# Minibinder mutations against a Colwelliaceae single-stranded DNA-binding protein

The target is a plasmid-derived single-stranded DNA-binding protein from Colwelliaceae.

Target sequence: MSRSRHQLCQVTLLGNLVAKPEIRYQANPVLAVTELTLATTHRWQDKQQQTKEWTSYHQIKVVGNAVEEAIAQANKGDLLLVSGYLATNSINRSEIVHATTVEHFAKGFTPNINQVICSAELVSNVELVTSERGQPLAHFNVAISHRAYSEQKQQLIDHNITRTVQVWGHTASQLHQQASLGANLVIEGRLTYANDAEKTQQITAKSVHVLLK

Starting binder sequence: MKLSDIESLDDPKLQKFIEKYKNSPELLAFFLSAFDSQGFSPEDVKSFSLEILEAIFKVQKKAYKALIKAIKQ

A model of the two together, with the target as the first chain:
Amino acid sequence: MSRSRHQLCQVTLLGNLVAKPEIRYQANPVLAVTELTLATTHRWQDKQQQTKEWTSYHQIKVVGNAVEEAIAQANKGDLLLVSGYLATNSINRSEIVHATTVEHFAKGFTPNINQVICSAELVSNVELVTSERGQPLAHFNVAISHRAYSEQKQQLIDHNITRTVQVWGHTASQLHQQASLGANLVIEGRLTYANDAEKTQQITAKSVHVLLK
Amino acid sequence: MKLSDIESLDDPKLQKFIEKYKNSPELLAFFLSAFDSQGFSPEDVKSFSLEILEAIFKVQKKAYKALIKAIKQ
Repeated sequence: MSRSRHQLCQVTLLGNLVAKPEIRYQANPVLAVTELTLATTHRWQDKQQQTKEWTSYHQIKVVGNAVEEAIAQANKGDLLLVSGYLATNSINRSEIVHATTVEHFAKGFTPNINQVICSAELVSNVELVTSERGQPLAHFNVAISHRAYSEQKQQLIDHNITRTVQVWGHTASQLHQQASLGANLVIEGRLTYANDAEKTQQITAKSVHVLLK
Repeated sequence: MKLSDIESLDDPKLQKFIEKYKNSPELLAFFLSAFDSQGFSPEDVKSFSLEILEAIFKVQKKAYKALIKAIKQ
């Protein structure tokens, strides 16, 4: 195995609980489990200084003590701070965030956080298009590998997932020219969801750094 | 966003927070850069309670350490 293999997948979300989730228990081992939806709103001003906003709805799996410590007391609209990693649900194949920590706060609205920081390998060509407004947009697929503790298996598990990345602007053009299949990348961005029936989870990158190895 | 942008707000809770972590300038820079990536203004940062700000910082510290470890391997 190459020493250049990077294993980073960190998701941070600060947003509002969409509905009070159902808590269930599994056996062997006995663990509390829940699935919840967290809403995060991203706001920006366009070139005409008009405020724009977009809300993303994240599917989050929580297992173990975090369910009882944070989720059991949370109500619709409450603020949650979630840290975790990107995962694919093994049963229904949905693209989710697996929480490693959850913290619950009183009802209220704050600036929300939607952040992904990951290492990845480029596994497709970088496809470049130009929007109607003349802004470059790149699309590509990456493989993300990392290890995470599984509460259900009580051991570290290797995760290997594929995600679509999009990036705007100069970074898009630069990647199209410079990145080749198999490139090692460090990506910082936000989780977004395609406007398709599956609500395909995507990374909308703010920055992409191509590693030499 | 730079540390000076936060300091110019003259917000006592932010000043106390910055003073607490001033001996970790790279971590503090990462923390502020993460807010900048989210599109936050200094006023957005001021709107966080200290409790929430400390919680975010704890998560970001973990993310920073993981990032440094990953790029050094």

All structures and effects here come from comparing computer predictions of the interface, not from measurement.

1. I52F is predicted to weaken binding greatly relative to the starting binder, which remains the template (the best design so far, on which each mutant is built). In binder helix 5, I52 rests against target F105. With phenylalanine the binder cannot be placed reliably, perhaps because the rigid ring does not fit the space that isoleucine fills.

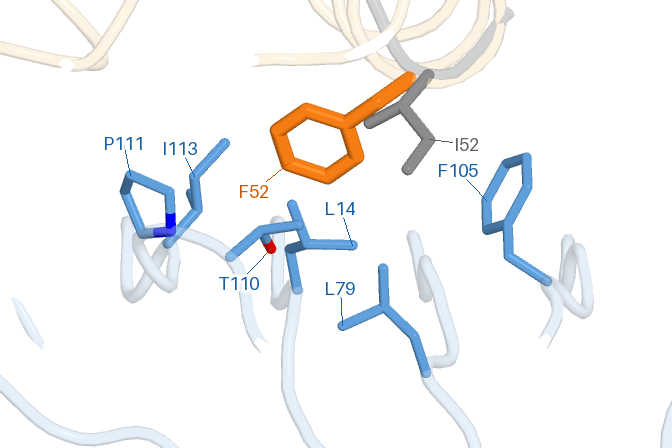
I52F overlaid on the template's pose, with the old side chain gray, the new one orange and target residues, including L14, L79 and F105, blue. Throughout, dashed lines are the polar contacts of just the one model drawn; the description keeps to bonds found in a majority of the models.

2. The double mutant S37H/S47K ranks better and becomes the template. In helix 3, S37 only grazes target E188 and K206, whereas H37 lies against both and hydrogen-bonds to E188. In helix 4, K47 settles onto target P111, although binder D44 leaves that proline and binder F40 leaves target N112. Longer reach may help at either position, but this mutant does not separate the two.

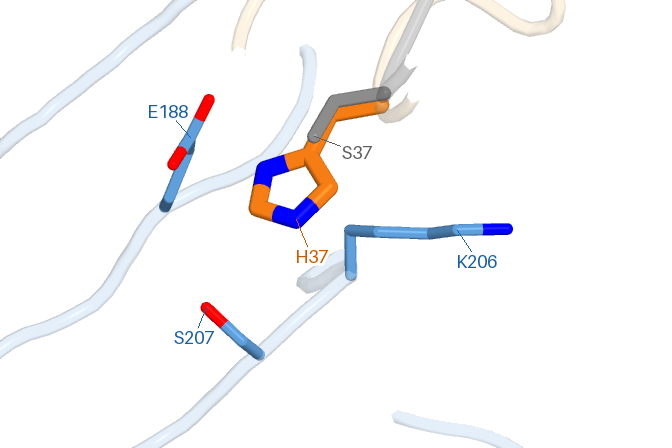
S37H beside target E188, K206 and S207.

3. With F30N and K47N together, predicted affinity is lower. F30 in helix 3 covers target I117, while N30 has no stable partner, and residue 47 shifts from target P111 to F109. Among other changes, binder H37 loses its hydrogen bond to target E188. Uncovering the hydrophobic I117 is a plausible cost, though either mutation could be responsible.

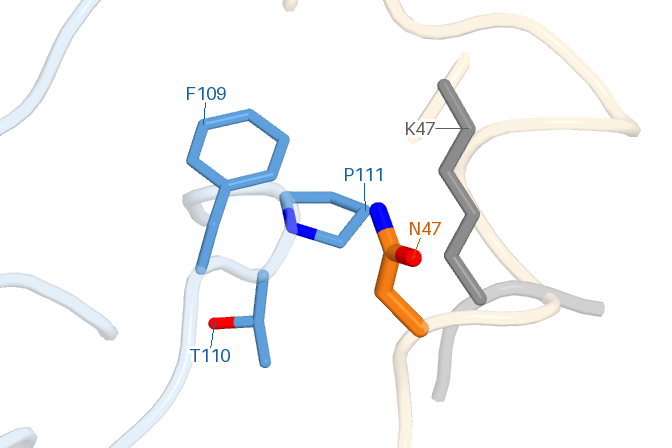
K47N with target F109, T110 and P111.

4. F40Y is disfavored by the calculation. Binder F40, in a loop, sits on target P111 and I113. Tyrosine keeps P111 and hydrogen-bonds to target R43 and the N112 backbone, but gives up I113, and binder Q38 loses its bond to the target N114 backbone. The new polar contacts apparently do not repay the disturbance to this largely nonpolar patch.

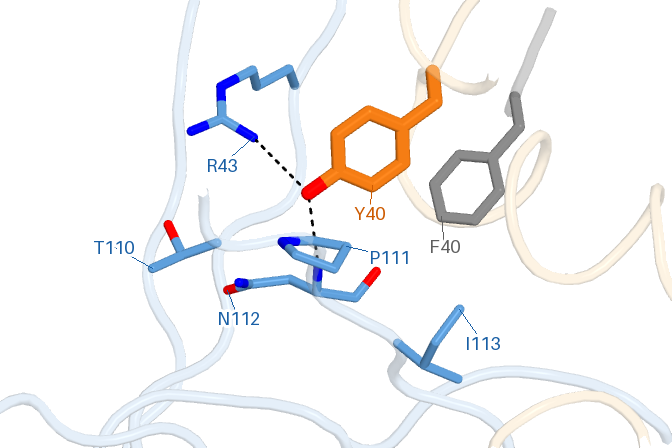
F40Y among target R43, P111, N112 and I113.

5. A70V is predicted to strengthen binding and is carried forward. Near the end of helix 5, A70 packs against target L8, while valine lightly brushes L8, S119, V186 and L211. Binder V59 also loses target L81. A larger nonpolar group may cover this mostly hydrophobic surface better, but the contacts do not clearly explain the gain.

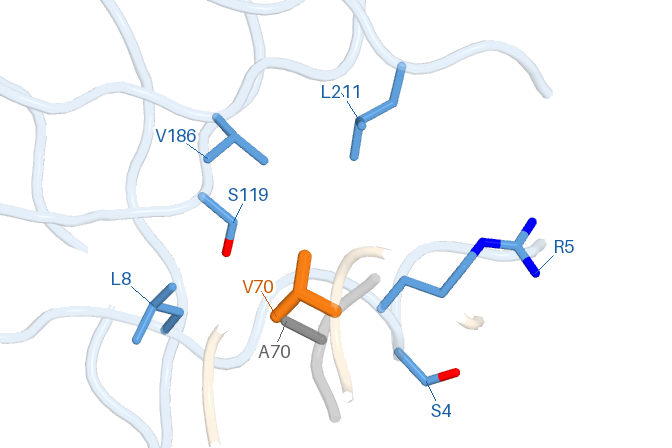
A70V near target L8, S119, V186 and L211.

6. I71L leaves predicted affinity about the same and is not kept. I71 in helix 5 has no persistent target contact, and leucine only skims target V186, H209 and L211, probably too lightly to matter.

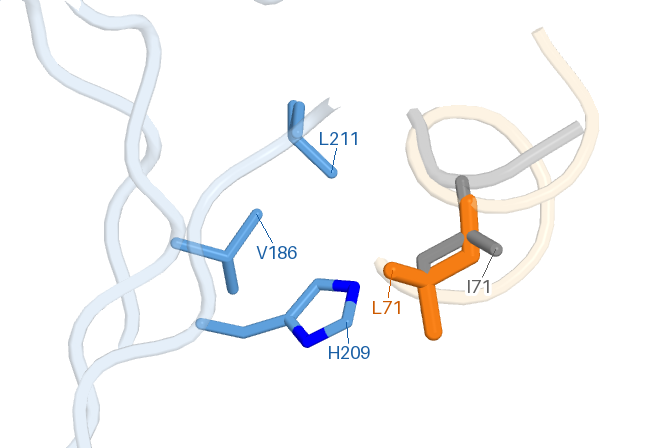
I71L with target V186, H209 and L211.

7. The F40M/F48L mutant is expected to be a weaker binder. Both loop positions still touch target P111, but residue 40 loses target I113 and residue 48 loses L14 and T110. The bond from binder Q38 to the target N114 backbone also disappears. Broad aromatic rings seem to span this patch better than aliphatic chains, although the share of each mutation is unknown.

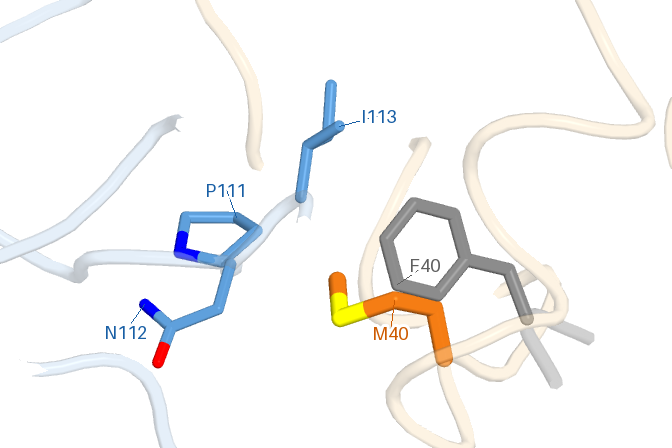
F40M beside target P111, N112 and I113.

8. S8K ranks about level with the template, which is retained. This helix 1 position makes no lasting target contact as serine or lysine, so the added charge presumably has nothing to pair with across the interface.

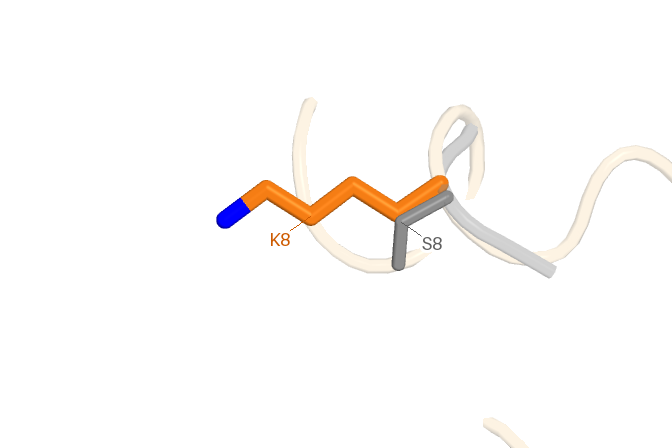
S8K, with no target residue near enough to draw.

9. Predicted affinity is lower for Q60T. Q60 in helix 5 hydrogen-bonds to target Q115, while threonine has no stable contact there. Threonine can also form hydrogen bonds, so the likely problem is its shorter reach.

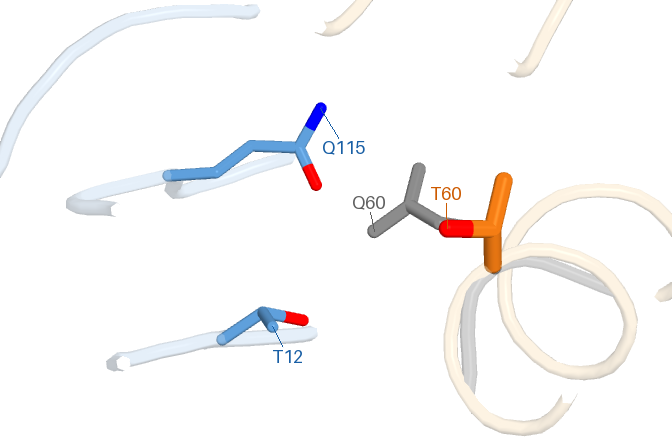
Q60T with target T12 and Q115.

10. The calculation is indifferent to I6L, and the template stays. Neither isomer engages the target from this helix 1 position, consistent with a conservative swap outside the interface.

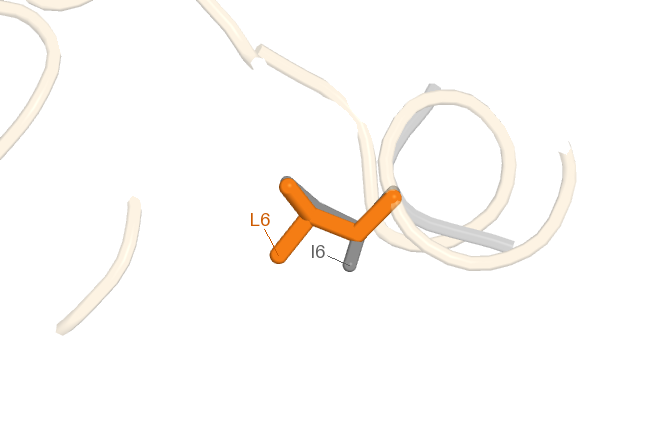
I6L, with no target residue within drawing distance.

11. Combining H37Y with F40Y gives a mutant that ranks far worse. Y37 trades the hydrogen bond to target E188 for one to R190 and lies against G189, R190 and K206. Y40 again bonds to the target N112 backbone and loses I113, while binder F48 loses target L14. Since F40Y alone costs less on an earlier template, the bulky Y37 probably adds to the penalty.

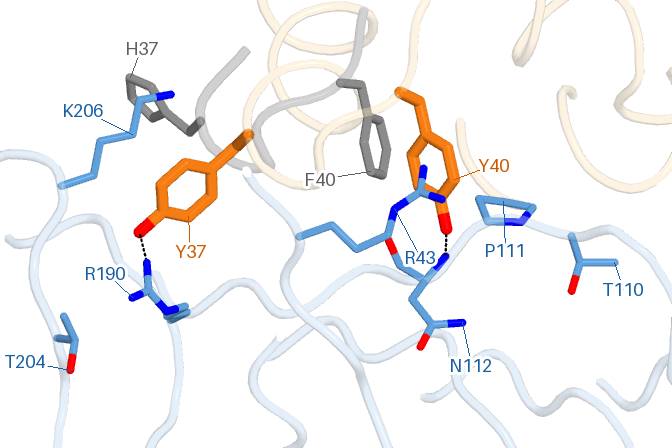
H37Y and F40Y with target residues including P111, N112, R190 and K206.

12. I56L makes little difference to predicted binding and is not adopted. In helix 5, leucine keeps the contact with target I113 and adds L81. Elsewhere, binder V70 gains target S119 and binder F48 loses target T110. These small shifts may balance out, with either aliphatic side chain suiting the nonpolar surface.

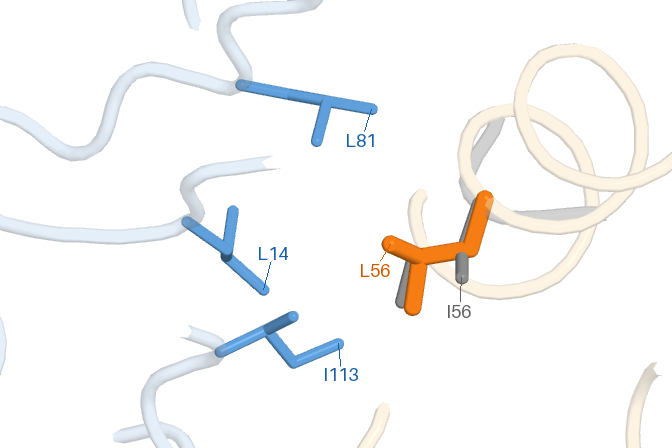
I56L near target L14, L81 and I113.

13. A63V with K72N ranks about the same, leaving the template unchanged. Both lie in helix 5. Residue 63 meets target Q10 as alanine or valine, and residue 72 has no regular target partner in either form, so the interface appears little altered.

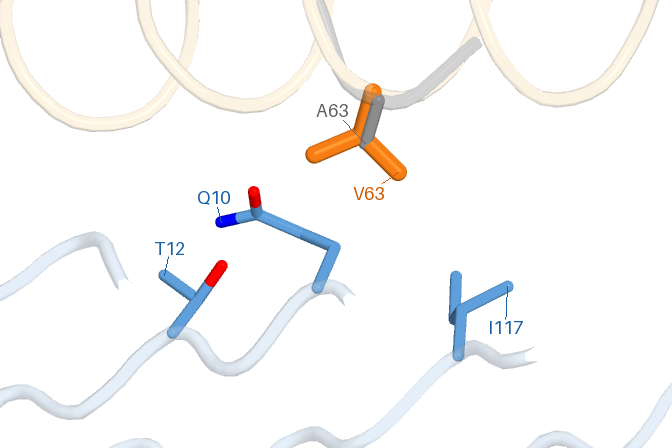
A63V beside target Q10, T12 and I117.

14. For H37S plus I71L, predicted affinity is essentially unchanged, and neither is kept. Serine gives up the histidine's packing against target E188 and K206 but here preserves the hydrogen bond to E188, while L71 just grazes target V186 and L211. As I71L alone is neutral, the histidine ring seems dispensable in this template.

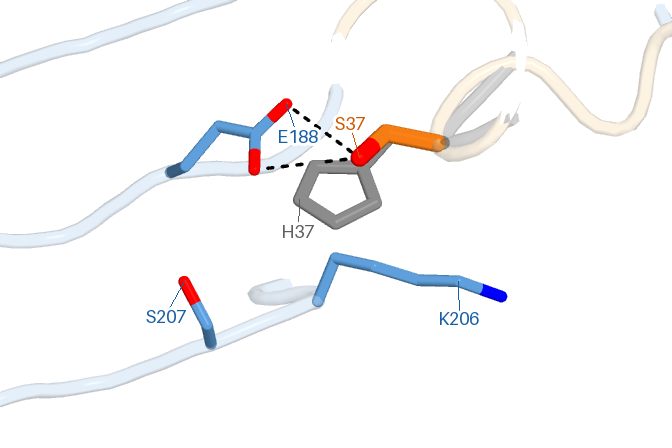
H37S with target E188, K206 and S207.

15. F35A together with H37S is neither favored nor disfavored, so the template stands. In helix 3, F35 has only marginal contact with target I113, which may be why its ring can go. S37 again hydrogen-bonds to target E188, and binder D44 regains target P111.

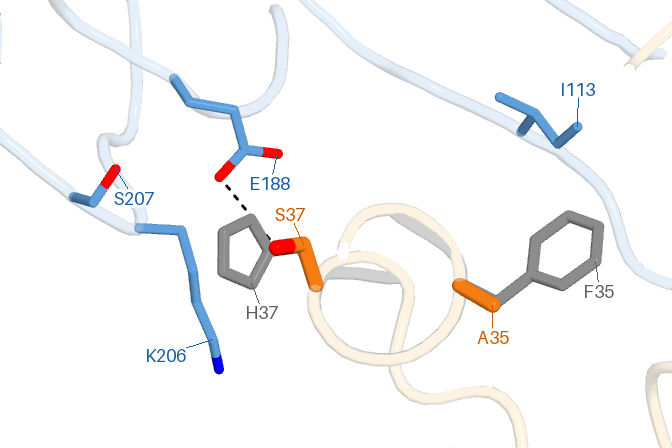
F35A and H37S near target I113, E188 and K206.

16. A55M is expected to make a much weaker binder. A55 in helix 5 lies just within reach of target L81, E103 and F105, and methionine presses against the latter two. Elsewhere, binder H37 and Q38 lose their hydrogen bonds to target E188 and N114, and binder F40 leaves target I113 as binder A34 and F35 move onto it. The extra bulk probably shifts the binder out of position.

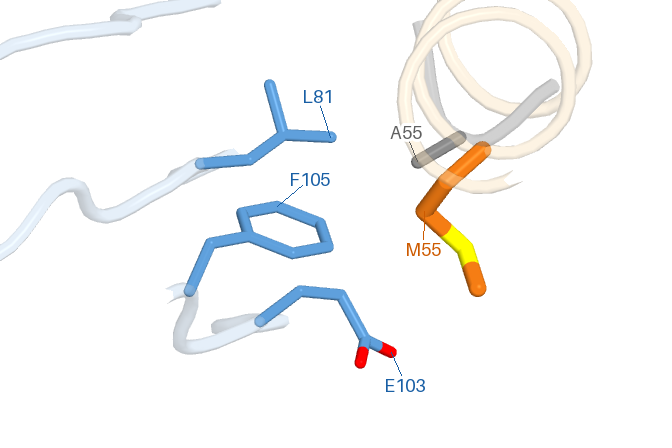
A55M facing target L81, E103 and F105.

17. The A55Y/A66G mutant is strongly disfavored by the calculation. Like methionine, Y55 contacts target E103 and F105, while binder Q38 loses its bond to target N114 and binder F40 loses target I113. Residue 66 only brushes target L8 before and after. Glycine may destabilize helix 5, but the resemblance to A55M suggests crowding at position 55.

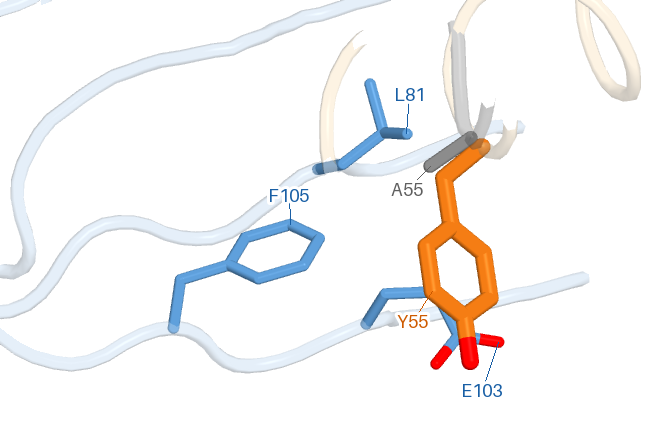
A55Y facing target L81, E103 and F105.

The best design overall carries S37H, S47K and A70V. It ranks better than the starting binder, and its interface is predicted with confidence.

Final binder sequence: MKLSDIESLDDPKLQKFIEKYKNSPELLAFFLSAFDHQGFSPEDVKKFSLEILEAIFKVQKKAYKALIKVIKQ

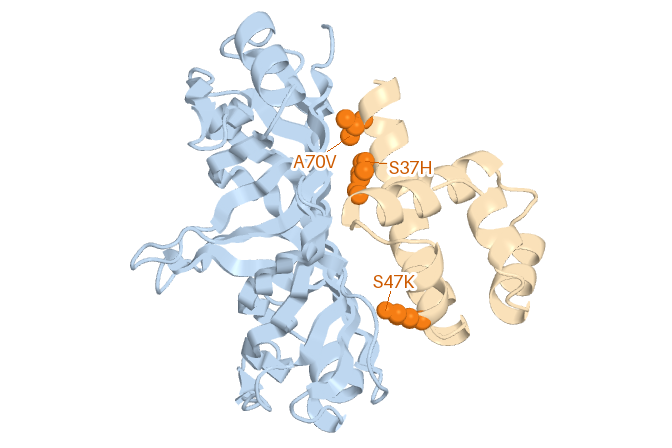
The final complex, with the target pale blue, the binder pale orange and the side chains from S37H, S47K and A70V as orange spheres.

The predictions favor a binder that covers the target's nonpolar surface with closely fitting side chains. Phenylalanines at binder positions 40 and 48 are preferred over the replacements tried around target L14, P111 and I113. F30 on target I117 and K47 on target P111 are also worth keeping, though neither is tested alone. Along helix 5, the calculation favors isoleucine at 52 against target F105, a small residue at 55, either isoleucine or leucine at 56, and valine over alanine at 70.

The favored designs also share hydrogen bonds from binder Q60 to target Q115, from binder Q38 to the target N114 backbone, and from histidine or serine at 37 to target E188. The predictions argue against added bulk at 52 or 55, a shorter side chain at 60, and tyrosine at 40, especially alongside tyrosine at 37. New contacts tend not to help when they displace these existing ones, and the mutations tried at peripheral binder positions 6, 8, 35, 71 and 72 have little predicted effect.